Shaping a nanobody against a Desulfobacterales nucleotidyltransferase domain protein

The target was a nucleotidyltransferase domain-containing protein from Desulfobacterales, and the sequence used may represent just one domain of it. The site spanned helices, strands and loops, mixing hydrophobic side chains with charged ones.

Target sequence: MRQPINTKKLIEKIEKFANDISSEKGPFILFGLFQREKLINSWDLVICASWLKLHDFNVLKYIENKLRYYIEEDERLSIGRLVTISQDNPWISEVLAIPKNKKGITELRNSELFGHNMRQAFIIKSQ

Starting nanobody: DVQLQASGGGSVQAGGSLRLSCVASQNIFHGNEAGWYRQVPGSQRERVALIRLWSTSYAGSVEGRFTISRDNAKNSIYLQMNNLKPEDSAVYYCRAENFNDYWGQGTQVTVSS

The two are predicted to dock like this:
Amino acid sequence: MRQPINTKKLIEKIEKFANDISSEKGPFILFGLFQREKLINSWDLVICASWLKLHDFNVLKYIENKLRYYIEEDERLSIGRLVTISQDNPWISEVLAIPKNKKGITELRNSELFGHNMRQAFIIKSQ
Amino acid sequence: DVQLQASGGGSVQAGGSLRLSCVASQNIFHGNEAGWYRQVPGSQRERVALIRLWSTSYAGSVEGRFTISRDNAKNSIYLQMNNLKPEDSAVYYCRAENFNDYWGQGTQVTVSS
Repeated sequence: MRQPINTKKLIEKIEKFANDISSEKGPFILFGLFQREKLINSWDLVICASWLKLHDFNVLKYIENKLRYYIEEDERLSIGRLVTISQDNPWISEVLAIPKNKKGITELRNSELFGHNMRQAFIIKSQ
Repeated sequence: DVQLQASGGGSVQAGGSLRLSCVASQNIFHGNEAGWYRQVPGSQRERVALIRLWSTSYAGSVEGRFTISRDNAKNSIYLQMNNLKPEDSAVYYCRAENFNDYWGQGTQVTVSS
């Protein structure tokens, strides 16, 4: 049985990771943590960027490996998926239409995204 | 448009081993939740094994005997089944999920006494 994790701490670490990767590789079109309504203690990390091709295993593996150094083991176990989405996917337009928090991370609750009901979502980068 | 193809089933005597394979037509297993389910006629499809980004999980009835693995370079997941029992007989289905749900067509496993 996994121990509950501190969501606030996780979001802070993931934001730092996003900032560092963006400085190295370029901007994210979408970067966020999404919890589907039926999931318990599990997050989907959703990523979209023009520099990130869906079939480039080397880049994806690099991102996954680097992420492990920003978060603890129990936090890694709370991230069940790393989902890459093409920038031409209609779901990207759906998320980009959400009004942005000019000073920080956008938090959504009980919202429909990606064809699923989300208990919670943190949109960390969007453009 | 994403297709999953399961294979590796067959007939084996109790105590034997089989290895199932599931090949995807596109890179769908990398980072996504994927797994194996099984179904006997007249019953609901049951979860056997799941693989996630950094973790795996198993149904209690197969833990210690079955091992799920993933090879992202080959767009494949596998189920190594050891010490098979007659109650493991079923059609085994692979699944992948990336907000859309993809299922293989199944492969029959038959374990005789």

On the target, the helical part of the site included Phe57, Leu60, Glu64, Arg76 and Trp91. Strands supplied Arg36, Arg81, Leu82 and Val83, among others, and the loops included His55, Gly80, Phe114 and His116. Residues are numbered sequentially along each chain, not by an antibody scheme.

Every structure and every verdict on binding here came from computation, and none was measured. Each variant was built on the current lead and compared with it, beginning with the starting nanobody.

1. The first variant changed the nanobody's Trp54 to Gln in CDR2 and Glu97 to His in CDR3. Trp54 had rested against target Leu67 and Arg76, while Glu97 had formed salt bridges with target Arg36 and Arg81. Predicted binding was greatly reduced, and no reliable bound arrangement emerged. Losing the aromatic surface, the negative charge or both could have been responsible.

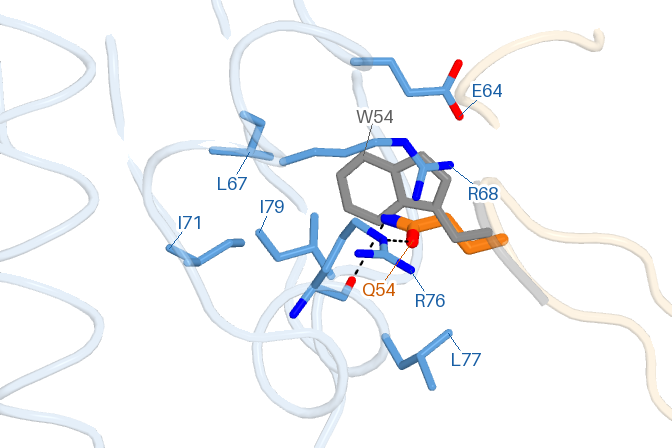
Trp54 to Gln is shown near target Leu67 and Arg76, with the old side chain gray, the new one orange and target residues blue. Throughout, dashed lines are the polar contacts of just the one model drawn; the text goes by what most predictions agree on, which may be fewer bonds.

2. Asn27 to Ala in CDR1 was paired with Ser55 to Pro in CDR2. Asn27 had lain against target Phe57, and Ser55 had only grazed target Leu77. This was a much poorer predicted binder, with no dependable placement on the target. Alanine removed a polar amide, and proline may have distorted the CDR2 backbone.

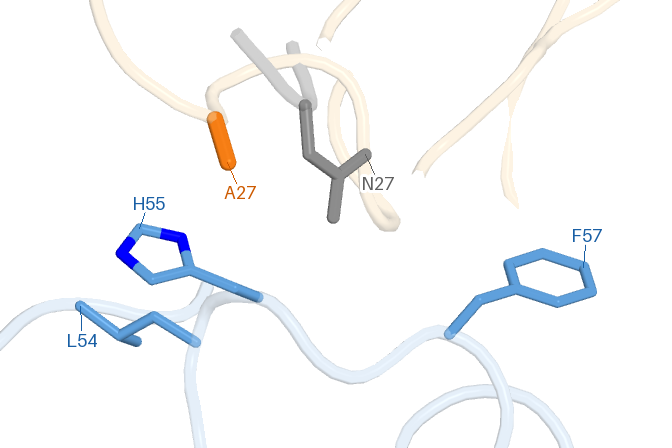
Asn27 to Ala is shown with target Leu54, His55 and Phe57.

3. Next came Leu53 to His in CDR2 and Phe99 to Ile in CDR3. Leu53 had touched target Glu64, Arg81 and Leu82, while Phe99 had covered a broad target patch including Val46, Val83, Trp91, Phe114 and His116. The pair was expected to hurt badly. The new contacts were uncertain, but a polar histidine may have suited the surface around target Leu82 poorly, and isoleucine's early branching may have fitted the patch awkwardly.

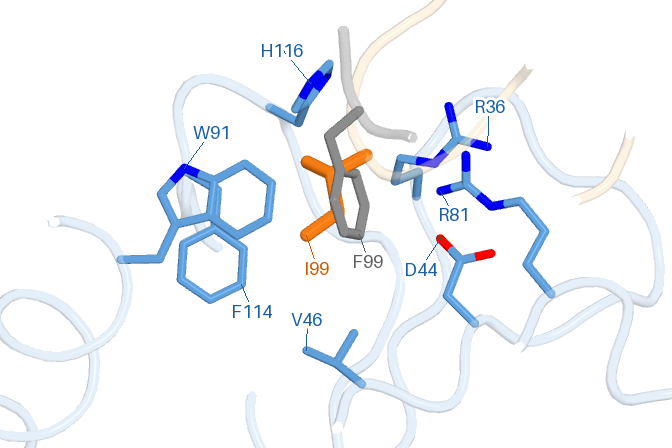
Phe99 to Ile is shown among target Val46, Trp91, Phe114 and His116.

4. This variant combined Leu53 to Glu with Asn100 to Gly in CDR3. Leu53 had sat against target Glu64 and Leu82, whereas Asn100 had just brushed target Trp91. The substitutions were predicted to be very harmful, and the complex could not be modelled with confidence. A carboxylate near target Glu64 might have been repelled, and glycine might have loosened CDR3.

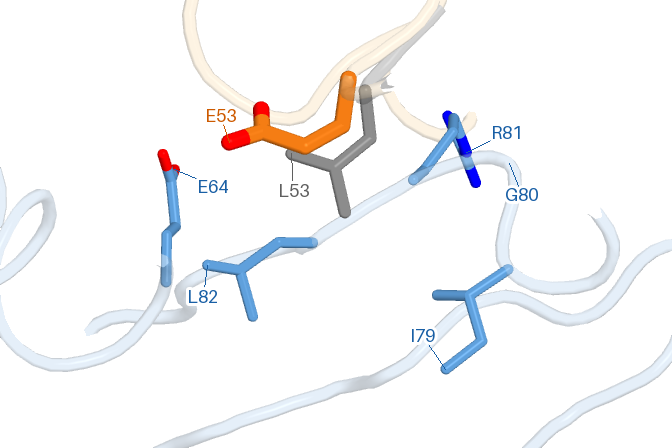
Leu53 to Glu is overlaid on the earlier design's pose, near target Glu64, Arg81 and Leu82.

5. His30 to Asn in CDR1 came with Ser55 to Pro. His30 had contacted target Phe57 and Leu60 and hydrogen-bonded to target Glu64, while Ser55 had scarcely reached target Leu77. Predicted binding fell sharply, leaving no trustworthy contacts to inspect. Asparagine may have been too small to replace the ring, although the proline shared with variant 2 could also explain the loss.

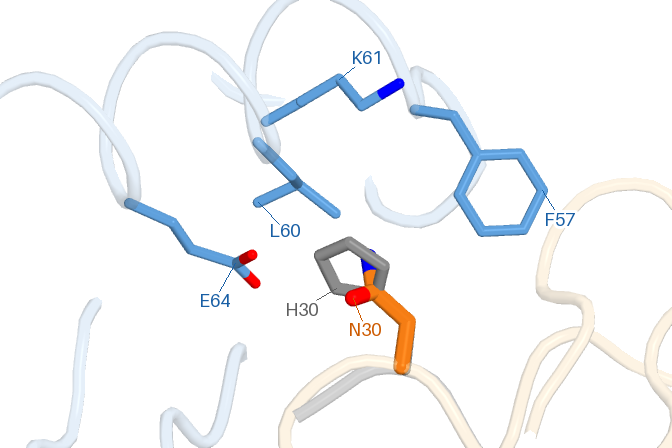
His30 to Asn is overlaid on the earlier design's pose, beside target Phe57, Leu60 and Glu64.

6. Leu53 to Tyr and Phe99 to Tyr altered the side chains facing target Leu82 and the target's Trp91 and Phe114 patch, respectively. The result was a far poorer predicted binder whose position on the target was unclear. Either spot may have lacked room for a larger, hydroxyl-bearing side chain.

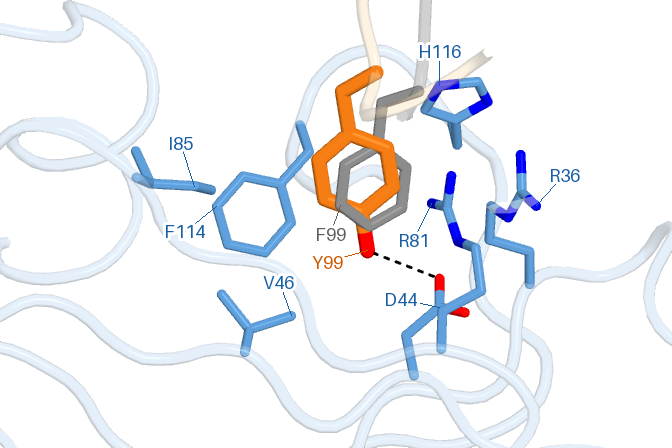
Phe99 to Tyr is shown with target Asp44, Val46, Phe114 and His116.

7. Leu53 to Ala was tried with Asn98 to Trp in CDR3. Leu53 had leaned on target Glu64, Arg81 and Leu82, and Asn98 had made only glancing contact with target Arg81 and Trp91. Together they were predicted to be strongly harmful. No convincing complex resulted, perhaps because alanine left a gap or tryptophan crowded the interface.

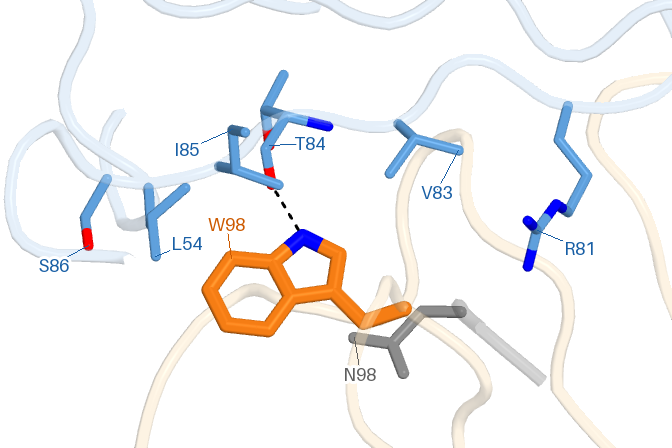
Asn98 to Trp is shown near target Arg81, Val83 and Ile85.

8. Asn27 to Ser and Gly31 to Lys both lay in CDR1. Asn27 had touched target Phe57, and Gly31 had shared a main-chain hydrogen bond with target Leu82. Predicted binding was much reduced, with no settled binding geometry. A backbone approaching the target so closely may leave little space for lysine, though the serine's part was not separated out.

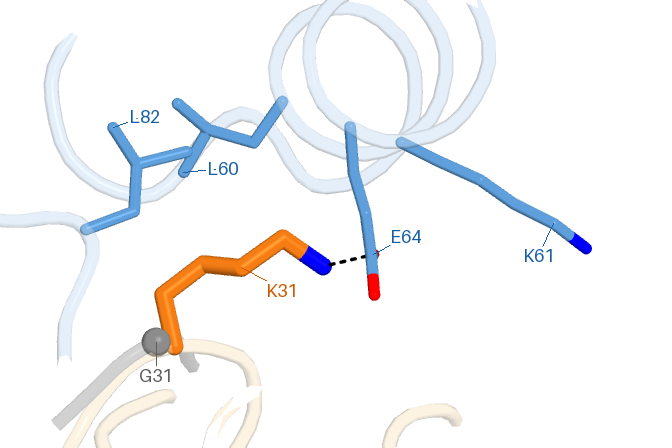
Gly31 to Lys is shown with target Leu60, Glu64 and Leu82.

9. Gly31 to Lys was then combined with Leu53 to Lys. The old residues had made backbone-to-backbone hydrogen bonds with target Leu82 and Gly80, respectively. This combination was expected to hurt severely, and its contacts could not be assigned. Long, positive side chains near target Arg81 plausibly brought both crowding and repulsion.

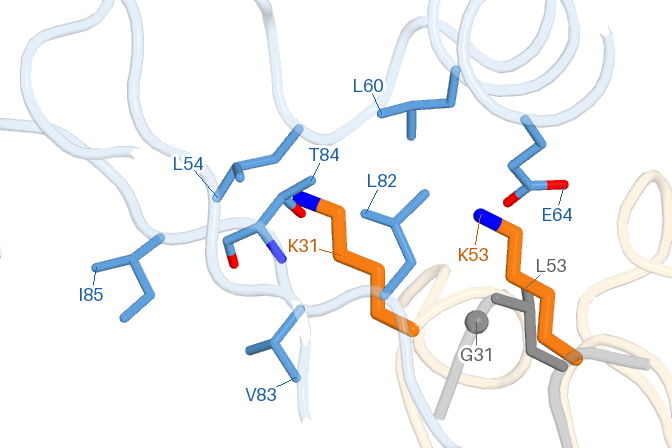
Leu53 to Lys and Gly31 to Lys are overlaid on the earlier design's pose, near target Leu60, Glu64 and Leu82.

10. Trp54 to Ala and Glu97 to Trp replaced the ring lying on target Leu67 and Arg76 and the acid paired with target Arg36 and Arg81. Predicted binding dropped steeply, and the nanobody could not be placed reliably. As in variant 1, the ring and the charge went together, so either might have mattered more.

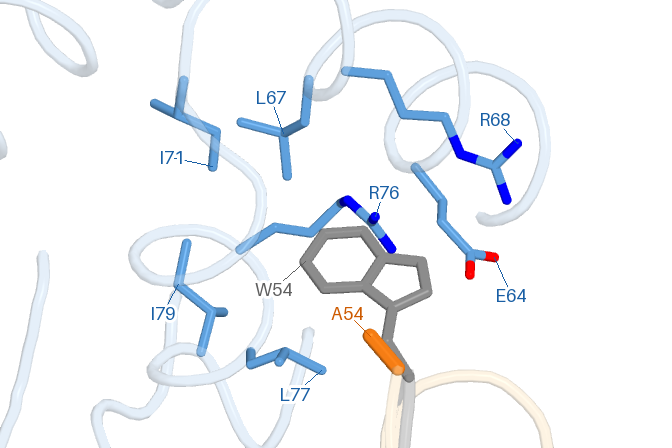
Trp54 to Ala is shown beside target Leu67, Arg76 and Leu77.

11. Arg52 to Lys in CDR2 accompanied Glu97 to Leu. Arg52 had touched target Gly80, and Glu97 had bridged to target Arg36 and Arg81. This was a poorer predicted binder, again without a dependable complex. Leucine cannot form salt bridges, which probably contributed. The drop was smaller than with the other Glu97 substitutions, possibly because the nanobody kept Trp54.

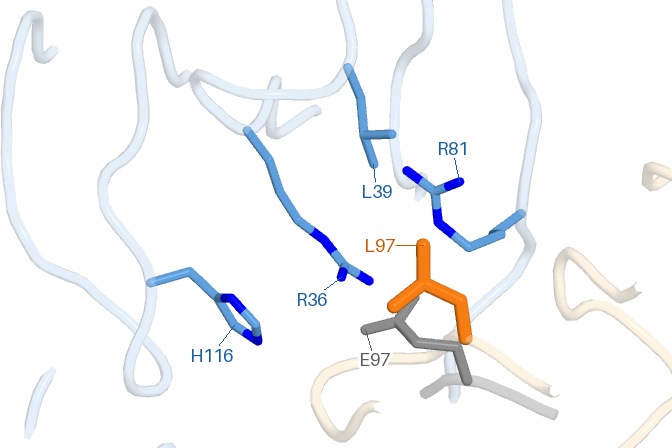
Glu97 to Leu is shown with target Arg36, Arg81 and His116.

12. His30 to Tyr was paired with Phe99 to Leu. His30 had met target Phe57, Leu60 and Glu64, and Phe99 had occupied the patch around target Val83, Trp91 and Phe114. Predicted binding was improved, and this variant became the current lead. Tyr30 kept the histidine's contacts, including the hydrogen bond to target Glu64, and also reached target Lys61. Leu99 no longer touched target Asp44, Val46 or Met118 but held on to Val83, Trp91, Phe114 and His116. Elsewhere, nanobody Glu33 gained a salt bridge with target Arg81 and nanobody Asn98 engaged target Arg36 and Val83, while nanobody Leu53 lost its backbone bond to target Gly80. Tyrosine's reach, a better seating allowed by leucine, or both may explain the gain.

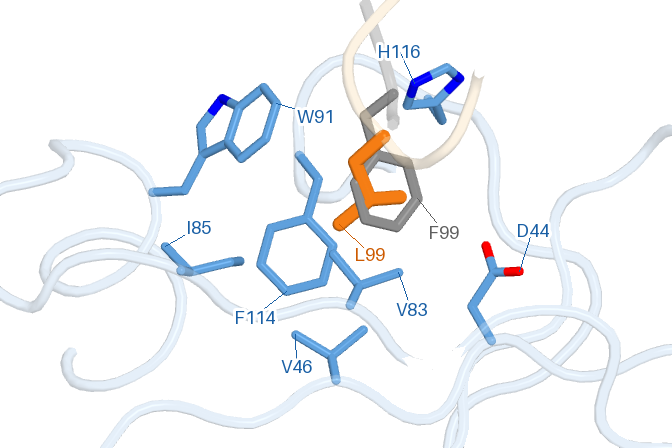
Phe99 to Leu is shown among target Val83, Trp91, Phe114 and His116.

13. Arg52 to Gly and Trp54 to Tyr both altered CDR2. In the current lead, Arg52 had sat near the similarly charged target Arg81, while Trp54 had hydrogen-bonded to target Glu64 and touched target Arg76. The pair was predicted to be helpful and was carried forward into the current lead. Gly52 made no consistent contact, and Tyr54 kept the tryptophan's interactions while adding target Leu77. A hydrogen bond from the backbone of nanobody Asn27 to target His55 was lost. Relief of charge repulsion was a plausible reason for the gain, as was a better-fitting ring.

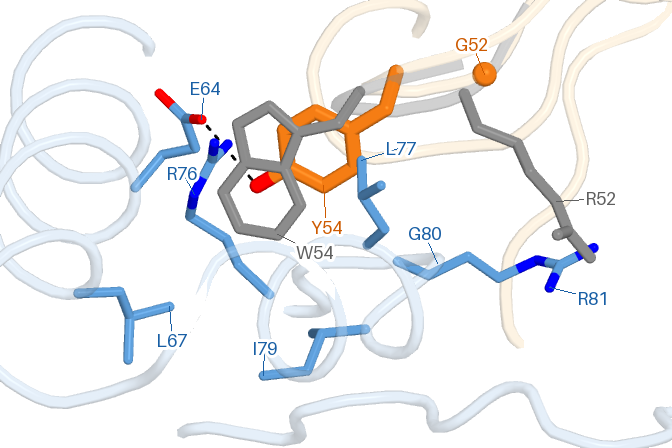
Trp54 to Tyr and Arg52 to Gly are shown with target Glu64, Arg76, Leu77 and Arg81.

14. Asn27 to Asp came with Tyr30 to His. Asn27 had hydrogen-bonded to the backbone of target His55 and touched Phe57, while Tyr30 had lain along target Phe57, Leu60 and Lys61 and bonded to Glu64. Predicted binding was greatly reduced, and no credible arrangement was found. Histidine had been compatible with a modelled complex in the starting nanobody, so some suspicion fell on aspartate, which adds charge and lacks asparagine's side-chain hydrogen-bond donor.

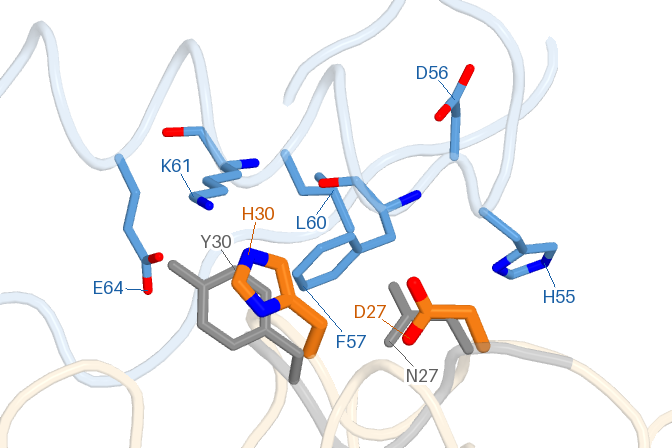
Tyr30 to His and Asn27 to Asp are shown near target His55, Asp56, Phe57 and Glu64.

15. Gln26 to Phe in CDR1 was combined with Leu99 to Phe. Gln26 had skimmed target His55, and Leu99 had contacted target Arg36, Val83, Trp91, Phe114 and His116. The substitutions were expected to hurt. Phe26 settled against target His55 and Phe99 spread over a wider patch, but the nanobody lost Asn27's bond to target His55, Glu33's salt bridge to target Arg81 and Asn98's contact with target Val83. The larger rings may have gained local contact at the expense of the overall fit.

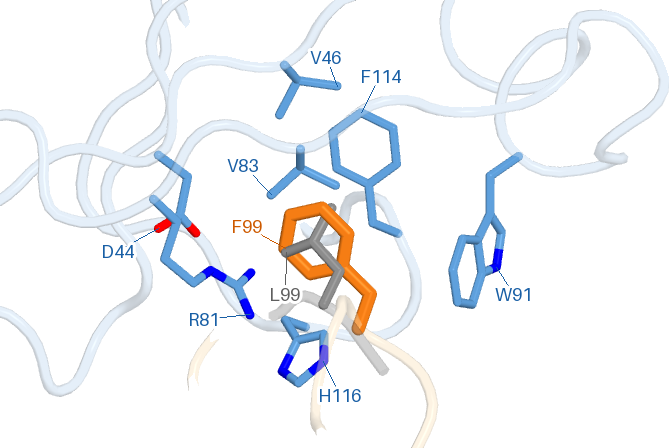
Leu99 to Phe is shown with target Asp44, Val46, Val83 and Trp91.

16. Tyr30 to Phe and Asn32 to Glu were made together in CDR1. Tyr30 had hydrogen-bonded to target Glu64, and Asn32 had lightly touched target Arg81, Leu82 and Val83. This was a much poorer predicted binder. Phe30 still lay against target Phe57, Leu60, Lys61 and Glu64 but made no hydrogen bond, while Glu32 only grazed target His55 and Arg81. The missing hydroxyl was a likely cause, though the new charge may also have cost something.

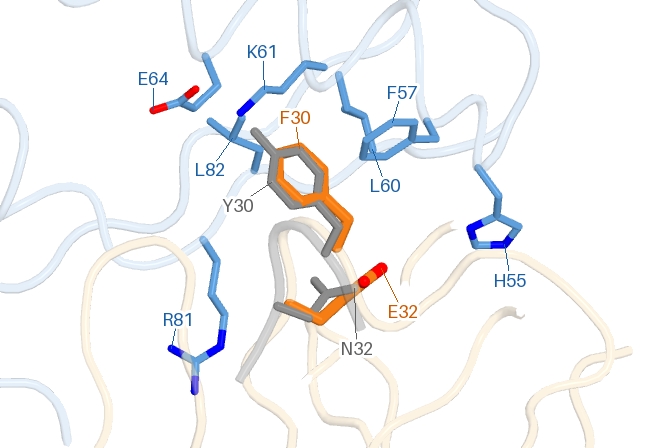
Tyr30 to Phe and Asn32 to Glu are shown with target Phe57, Glu64 and Arg81.

17. Asn27 to Lys was paired with Tyr30 to Phe, replacing side chains that had hydrogen-bonded to the target's His55 backbone and Glu64, respectively. The changes were predicted to be very harmful. Both bonds disappeared, although both new residues still touched target Phe57. Nanobody Leu53 regained its backbone bond to target Gly80 but left target Leu82. Together with variant 16, this suggested that the Tyr30 hydroxyl mattered, though neither variant removed it alone.

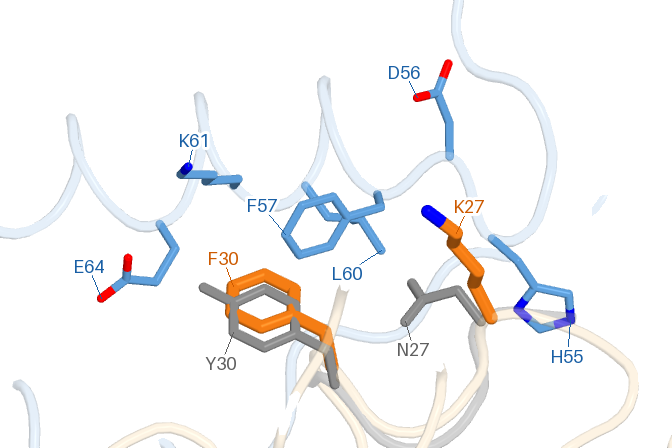
Tyr30 to Phe and Asn27 to Lys are shown beside target His55, Phe57 and Glu64.

18. Tyr54 to Trp came with Asn100 to Lys. Tyr54 had hydrogen-bonded to target Glu64 and rested on Arg76 and Leu77, while Asn100 had hardly reached target Trp91. Predicted binding was reduced. Trp54 touched the same residues but hydrogen-bonded to the backbones of target Arg76 and Ile79 instead of to Glu64, and Lys100 lay against target Trp91. The contacts did not clearly explain the loss, since tryptophan had been able to bond to target Glu64 in an earlier lead.

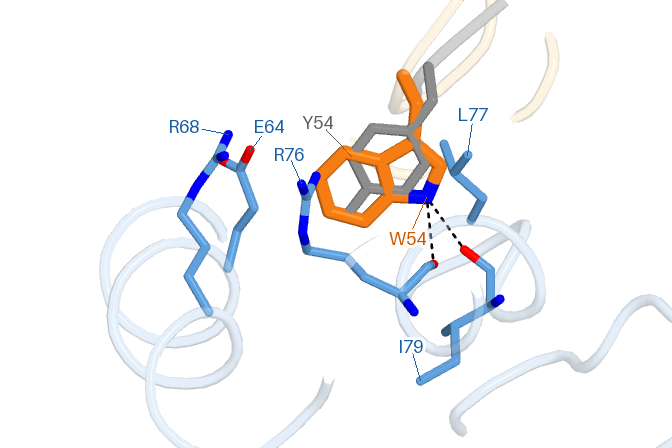
Tyr54 to Trp is shown with target Glu64, Arg76, Leu77 and Ile79.

The best design overall was variant 13, carrying His30 to Tyr, Arg52 to Gly, Trp54 to Tyr and Phe99 to Leu. It was a far better predicted binder than the starting nanobody, although confidence in its modelled interface was only moderate.

Final nanobody: DVQLQASGGGSVQAGGSLRLSCVASQNIFYGNEAGWYRQVPGSQRERVALIGLYSTSYAGSVEGRFTISRDNAKNSIYLQMNNLKPEDSAVYYCRAENLNDYWGQGTQVTVSS

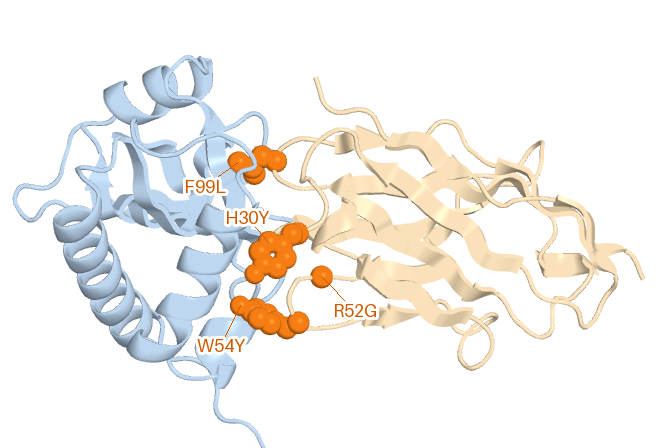
The whole final complex is shown with the target pale blue, the nanobody pale orange and the side chains that differ from the start as orange spheres.

Because substitutions always came in pairs, the preferences of single positions remain inferences. The predictions favored tyrosines at nanobody positions 30 and 54, each laying a ring on the target's helical surface and hydrogen-bonding to its Glu64. They favored leucine at 53 against target Leu82, and leucine at 99 against target Val83, Trp91, Phe114 and His116. The target's Arg36 and Arg81 were best met by acidic side chains, with nanobody Glu97 pairing with both, Glu33 pairing with Arg81, and no positive charge at nanobody position 52. The nanobody's Asn27 and Gly31 supplied hydrogen bonds to the target's backbone.

The predictions disfavored variants that removed the nanobody's acid at 97, hydroxyl at 30 or ring at 54, replaced Asn27 or Leu53, or put lysine at 31 or proline at 55. Extra bulk was no guarantee of better predicted binding: the favored design had smaller side chains at 54 and 99 than the start, set among well-matched hydrogen bonds and salt bridges.